# Substitutions in a minibinder against a Brevundimonas PilZ domain-containing protein

The starting design was a 73-residue minibinder that laid its first and third helices across strands and adjoining loops of a PilZ domain-containing protein from Brevundimonas. All structures and outcomes here were computed, and none was measured.

Target sequence: MSAAEDPPPDPRRRPRPRVAVSGQIVHGLHREVLDVVVRNLTGGGAKVRLLAPNRMQVTGPIVLRLPSGDHRGVVAWQSGHEVGVKFDPPQG

Starting design: SNEDEKEILDLFLELLEYMDDPAQDPKVFRSILRRAQRHARRLGLEAKNPKTADELEEFLAEIMAEIKRRAAQ

On binder helix 1, Leu9 packed against target Ala20, Val21 and Val37, and Phe12 also met Val37. On helix 3, Met64 and Ala65 covered target Leu51, while Ala61 rested against target Arg49. Binder Glu5 and Lys68 hydrogen-bonded to target Ser22, and binder Asp20, Glu57 and Glu58 formed salt bridges with target Arg18, Arg39 and Arg49, respectively. Each design was compared with the best so far, termed the reference.

## Phenylalanine 12 to valine

This substitution was predicted to hinder binding and was not kept. Phe12 had packed against target Val37, which the shorter valine may have struggled to reach, although the design could not be placed reliably.

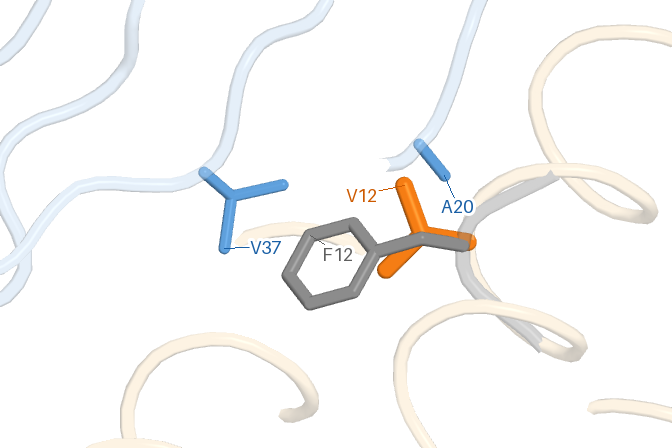
Phenylalanine 12 (gray) to valine (orange), overlaid on the earlier pose, with target Ala20 and Val37 (blue). Each close-up shows one of several predicted models, with close polar atoms joined by dashes; some don't hold up in repeat predictions, and the text doesn't count them.

## Alanine 65 to leucine

The design was predicted to bind more tightly and became the reference. Leu65 kept alanine's contact with target Leu51 and also reached target Asp35. Binder Ala61 and Lys68 gained packing against Leu51, and Lys68 formed a salt bridge with Asp35. The larger hydrophobic side chain probably buried the target's loop leucine more fully.

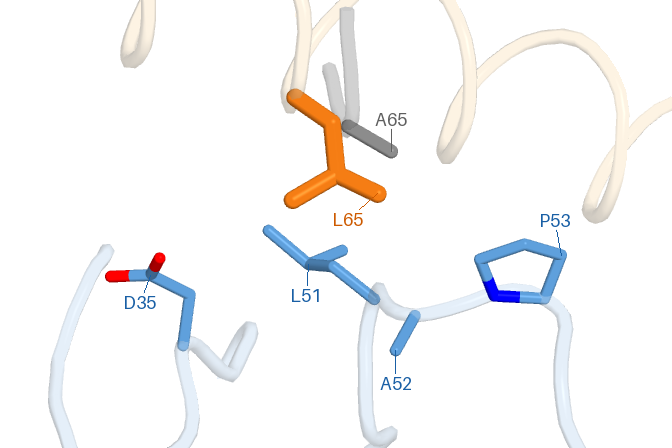
Alanine 65 to leucine, with target Asp35, Leu51, Ala52 and Pro53.

## Alanine 61 to isoleucine

Isoleucine greatly weakened the modelled interaction. Ala61 had sat against target Leu51, and the new design had no dependable pose. A branched side chain may not have fitted where helix 3 approached the target.

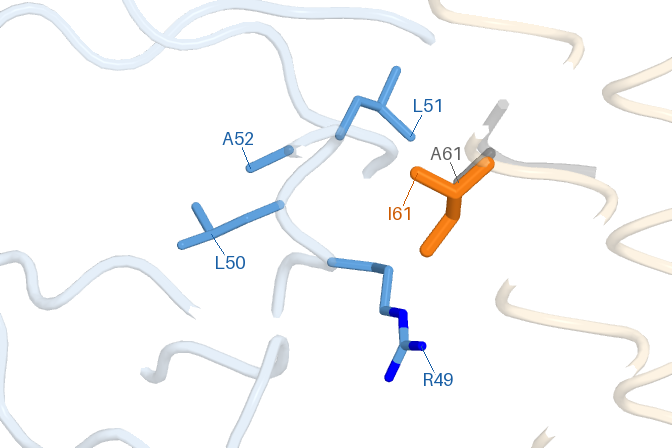
Alanine 61 to isoleucine, with target Arg49, Leu50, Leu51 and Ala52.

## Alanine 61 to methionine

This design was expected to bind far worse. No trustworthy placement emerged, suggesting that even a flexible side chain was too large for alanine's place beside target Leu51.

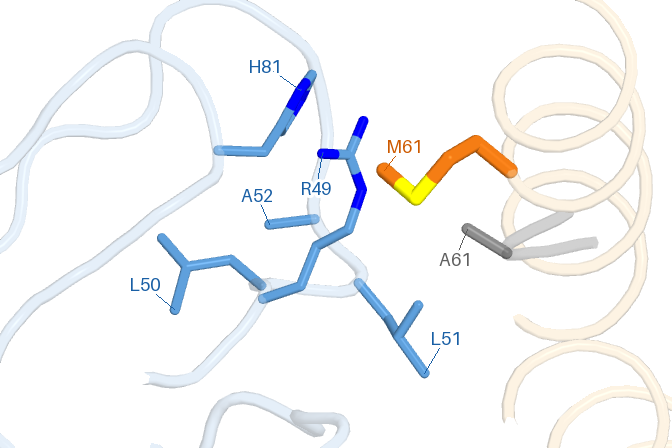
Alanine 61 to methionine, with target Arg49, Leu51 and His81.

## Phenylalanine 12 to tyrosine

Predicted binding increased, and Tyr12 joined Leu65 in the reference. The ring stayed against target Val37 and added target Ala20, while binder Ala61 lost its packing with target Leu51. Together with the valine result, this suggested that an aromatic ring suited this small hydrophobic patch. No hydrogen bond was seen for the new hydroxyl.

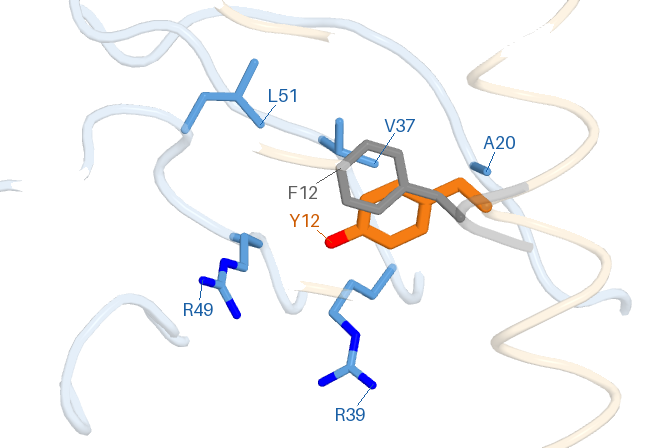
Phenylalanine 12 to tyrosine, with target Ala20, Val37, Arg39 and Arg49.

## Glutamate 57 to tyrosine

Tyrosine was predicted to hinder binding severely. Glu57 had lain against target Arg39 and Arg49, forming a salt bridge with the former. The new pose was uncertain, but removing a negative charge between two arginines plausibly contributed.

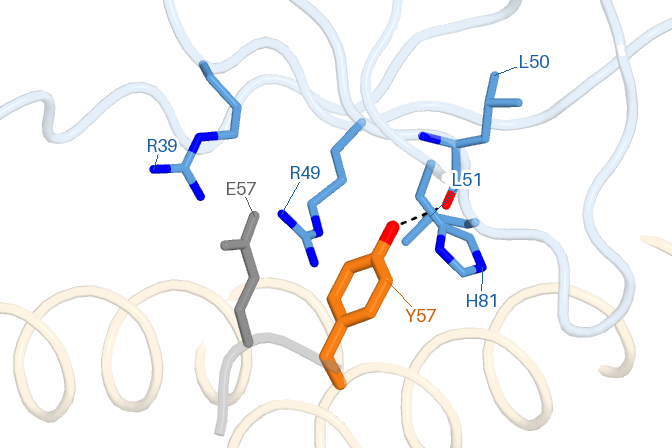
Glutamate 57 to tyrosine, with target Arg39, Arg49 and His81.

## Lysine 68 to arginine

Computed binding was looser than for the reference. Like lysine, Arg68 hydrogen-bonded to target Ser22 and touched Asp35. It added packing with Ser22 and a salt bridge with Asp35, but left target Leu51. That lost nonpolar contact may have outweighed the gains, even though binder Ala61 returned to Leu51.

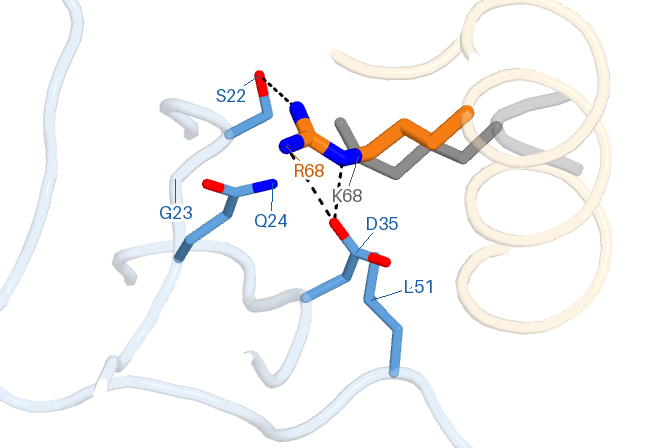
Lysine 68 to arginine, with target Ser22, Asp35 and Leu51.

## Alanine 61 to tyrosine

The substitution sharply weakened the predicted interaction. Where alanine had only grazed target Arg49 and Leu51, Tyr61 packed against target Leu51 and His81 and hydrogen-bonded to the Leu50 backbone. However, binder Tyr12 lost target Ala20, binder Leu13 exchanged target Val19 for Ala20, and binder Lys68 lost its hydrogen bond to target Ser22. Accommodating bulk here apparently disturbed both helices.

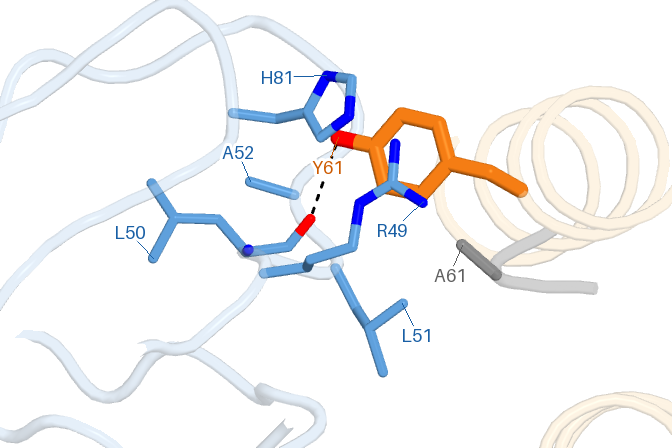
Alanine 61 to tyrosine, with target Arg49, Leu50, Leu51 and His81.

## Leucine 9 to isoleucine

This design was predicted to bind much worse. Leu9 had contacted target Val21 and Val37, whereas Ile9 met Ala20, Val21 and Ser22, and binder Leu13 lost target Arg18. Branching nearer the backbone probably left the side chain poorly shaped to span the two strand valines.

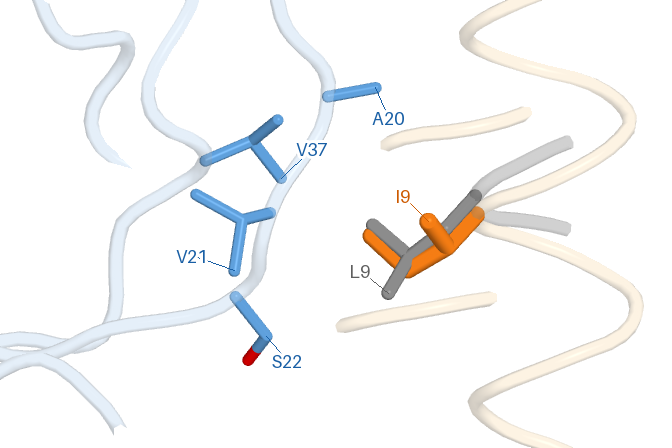
Leucine 9 to isoleucine, with target Ala20, Val21, Ser22 and Val37.

## Glutamate 58 to tryptophan

Computed binding fell steeply. Glu58 had only brushed target Arg49 in the reference, and the design lacked a reliable pose, so contacts did not explain the size of the loss. Added bulk or lost charge could have been responsible.

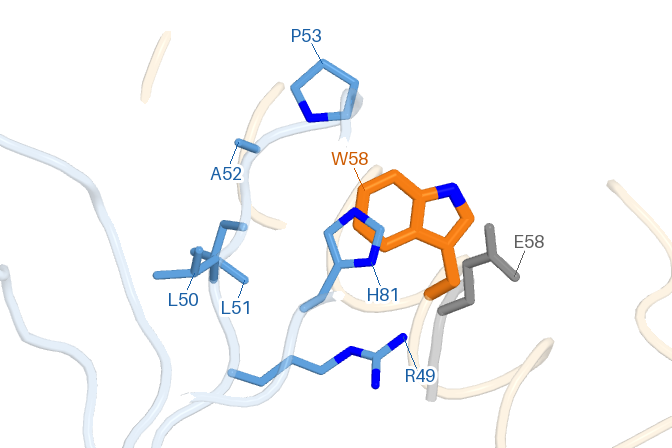
Glutamate 58 to tryptophan, with target Arg49, Leu51, Pro53 and His81.

## Leucine 9 to phenylalanine

Phenylalanine was predicted to hinder binding greatly. The design could not be positioned with confidence, perhaps because a rigid ring did not fit leucine's site against target Val21 and Val37.

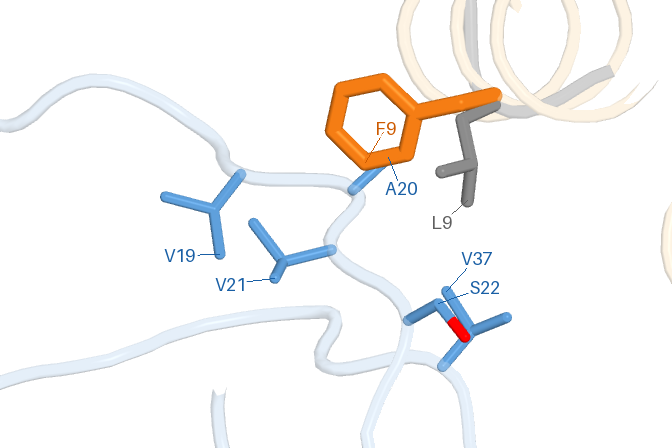
Leucine 9 to phenylalanine, overlaid on the earlier pose, with target Ala20, Val21 and Val37.

## Lysine 68 to asparagine

The design was expected to bind more loosely than the reference. Asn68 still touched target Asp35 but lost the Ser22 hydrogen bond and Leu51 packing, while binder Ala61 regained Leu51. Asparagine was presumably too short to span lysine's partners.

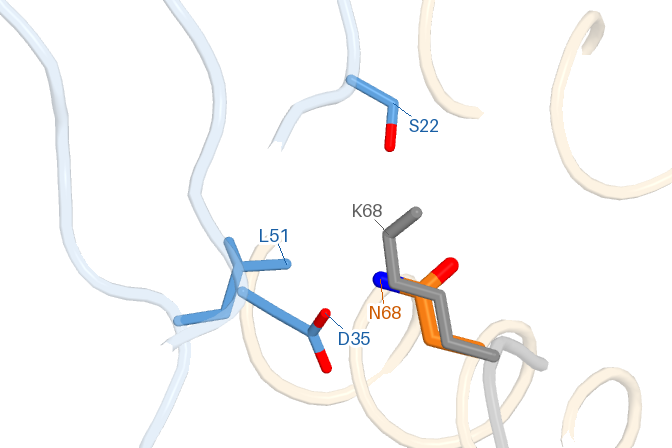
Lysine 68 to asparagine, with target Ser22, Asp35 and Leu51.

## Glutamate 57 to glutamine

Glutamine greatly weakened the modelled interaction. The salt bridge with target Arg39 gave way to hydrogen bonds with target Arg49 and His81, and the pose shifted. Binder Leu13 lost its packing and Asp20 its salt bridge with target Arg18, and binder Lys68 lost its bond to target Ser22. Because glutamine is similar in size to glutamate but neutral, the charge probably helped hold the binder in register.

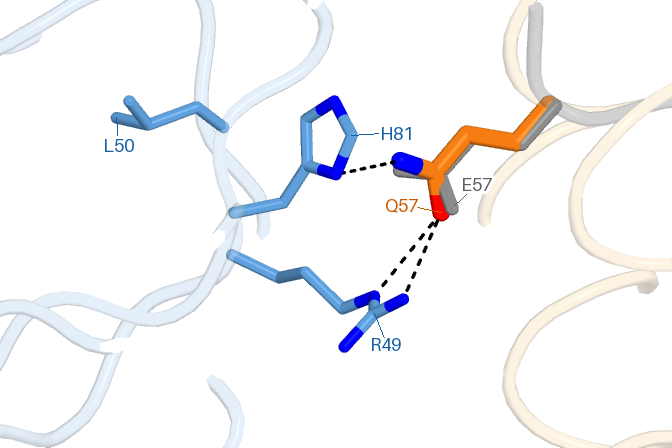
Glutamate 57 to glutamine, with the old binder overlaid on the new pose beside target Arg49, Leu50 and His81.

## Glutamate 5 to asparagine

This design was predicted to bind far worse. Glu5 had hydrogen-bonded to target Ser22, which the shorter, neutral Asn5 scarcely reached. New packing between binder Met64 and target Val37 apparently did not compensate.

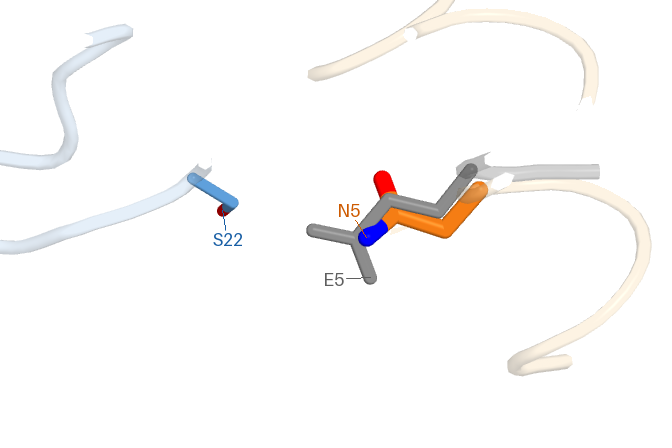
Glutamate 5 to asparagine, with target Ser22.

## Leucine 16 to tryptophan

Predicted binding rose, and Trp16 was carried forward with Tyr12 and Leu65. Leucine had packed only against target Arg39, whereas tryptophan also covered Ala20, Val37 and Val38. Binder Ala61 regained target Leu51. The broad indole ring probably repaid the accompanying losses: packing of binder Tyr12 with target Ala20 and of binder Asp20 with target Arg18, and the salt bridge from binder Glu57 to Arg39.

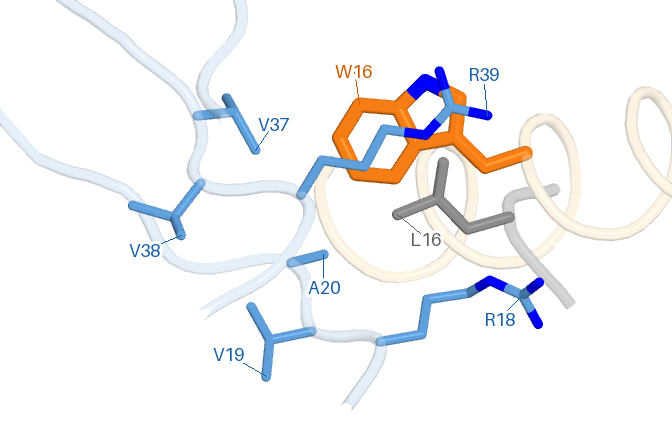
Leucine 16 to tryptophan, with target Ala20, Val37, Val38 and Arg39.

## Tryptophan 16 to glutamate

Glutamate was predicted to hinder binding severely. Glu16 gave up all of tryptophan's contacts and met only target Arg18. Salt bridges returned from binder Glu57 to target Arg39 and from binder Lys68 to target Asp35, but they seemingly could not replace hydrophobic coverage of the strand.

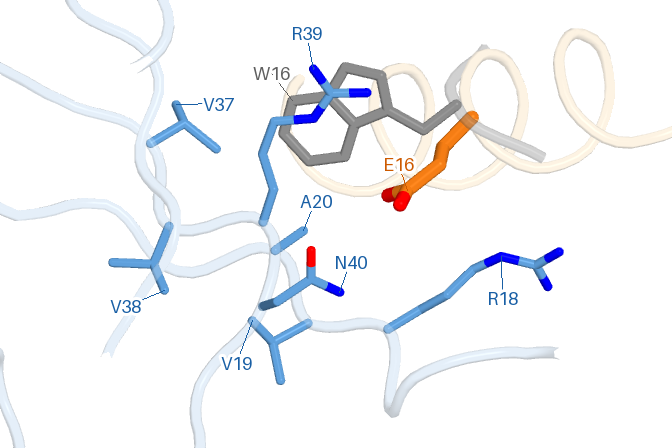
Tryptophan 16 to glutamate, with target Arg18, Ala20, Val37, Val38 and Arg39.

## Lysine 68 to serine

Modelled binding was looser than for the reference. Ser68 only skimmed target Asp35 and kept neither the Ser22 hydrogen bond nor the Leu51 contact. All three replacements of Lys68 thus lost Leu51, suggesting a role for lysine's aliphatic stem.

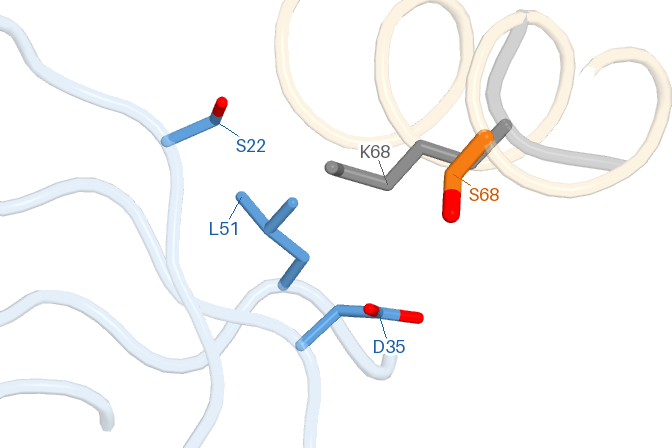
Lysine 68 to serine, with target Ser22, Asp35 and Leu51.

## Glutamate 17 to aspartate

The predicted interaction was essentially unchanged, and the reference was retained. Glu17 had made marginal contact with target Arg18, whereas Asp17 formed a salt bridge with it. Such a pair may contribute little when water competes for both charges.

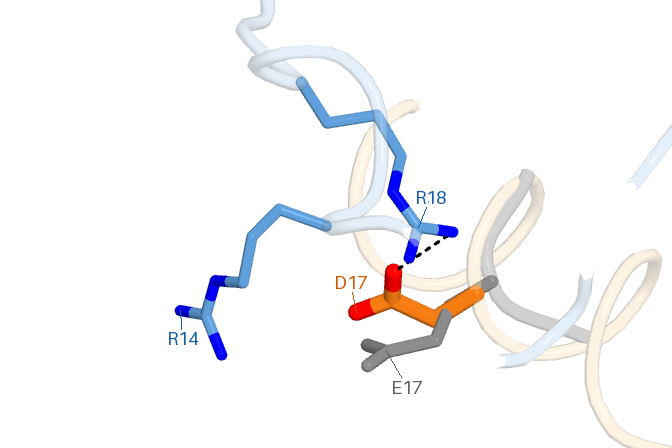
Glutamate 17 to aspartate, with target Arg14 and Arg18.

## The design with Tyr12, Trp16 and Leu65

The best design combined phenylalanine 12 to tyrosine, leucine 16 to tryptophan and alanine 65 to leucine. It was predicted to bind far better than the start, with a confidently modelled interface.

Final design: SNEDEKEILDLYLELWEYMDDPAQDPKVFRSILRRAQRHARRLGLEAKNPKTADELEEFLAEIMLEIKRRAAQ

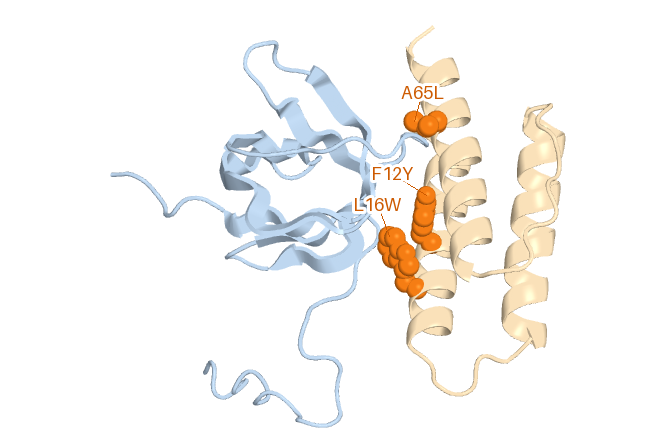
The final complex, with the target pale blue, the binder pale orange and side chains differing from the start as orange spheres.

The predictions favored hydrophobic coverage of two target patches. Around target Val37 and Ala20, they preferred leucine at binder position 9 and large aromatics at 12 and 16. Around target Leu51, they preferred leucine at 65 and a small alanine at 61, alongside Met64, which was not varied. They also favored long polar side chains, binder Glu5 and Lys68, reaching target Ser22, and acidic residues facing the target's arginines. In the final model, binder Glu57 and Glu58 paired with Arg49, and the unvaried Asp20 with Arg18 and Arg39.

The predictions disfavored enlarging position 61, reshaping Leu9, shrinking the aromatics, and replacing Glu5, Glu57, Glu58 or Lys68 with the residues tried. An added salt bridge or hydrogen bond was not enough by itself, and every predicted improvement came with broader packing by the substituted side chain.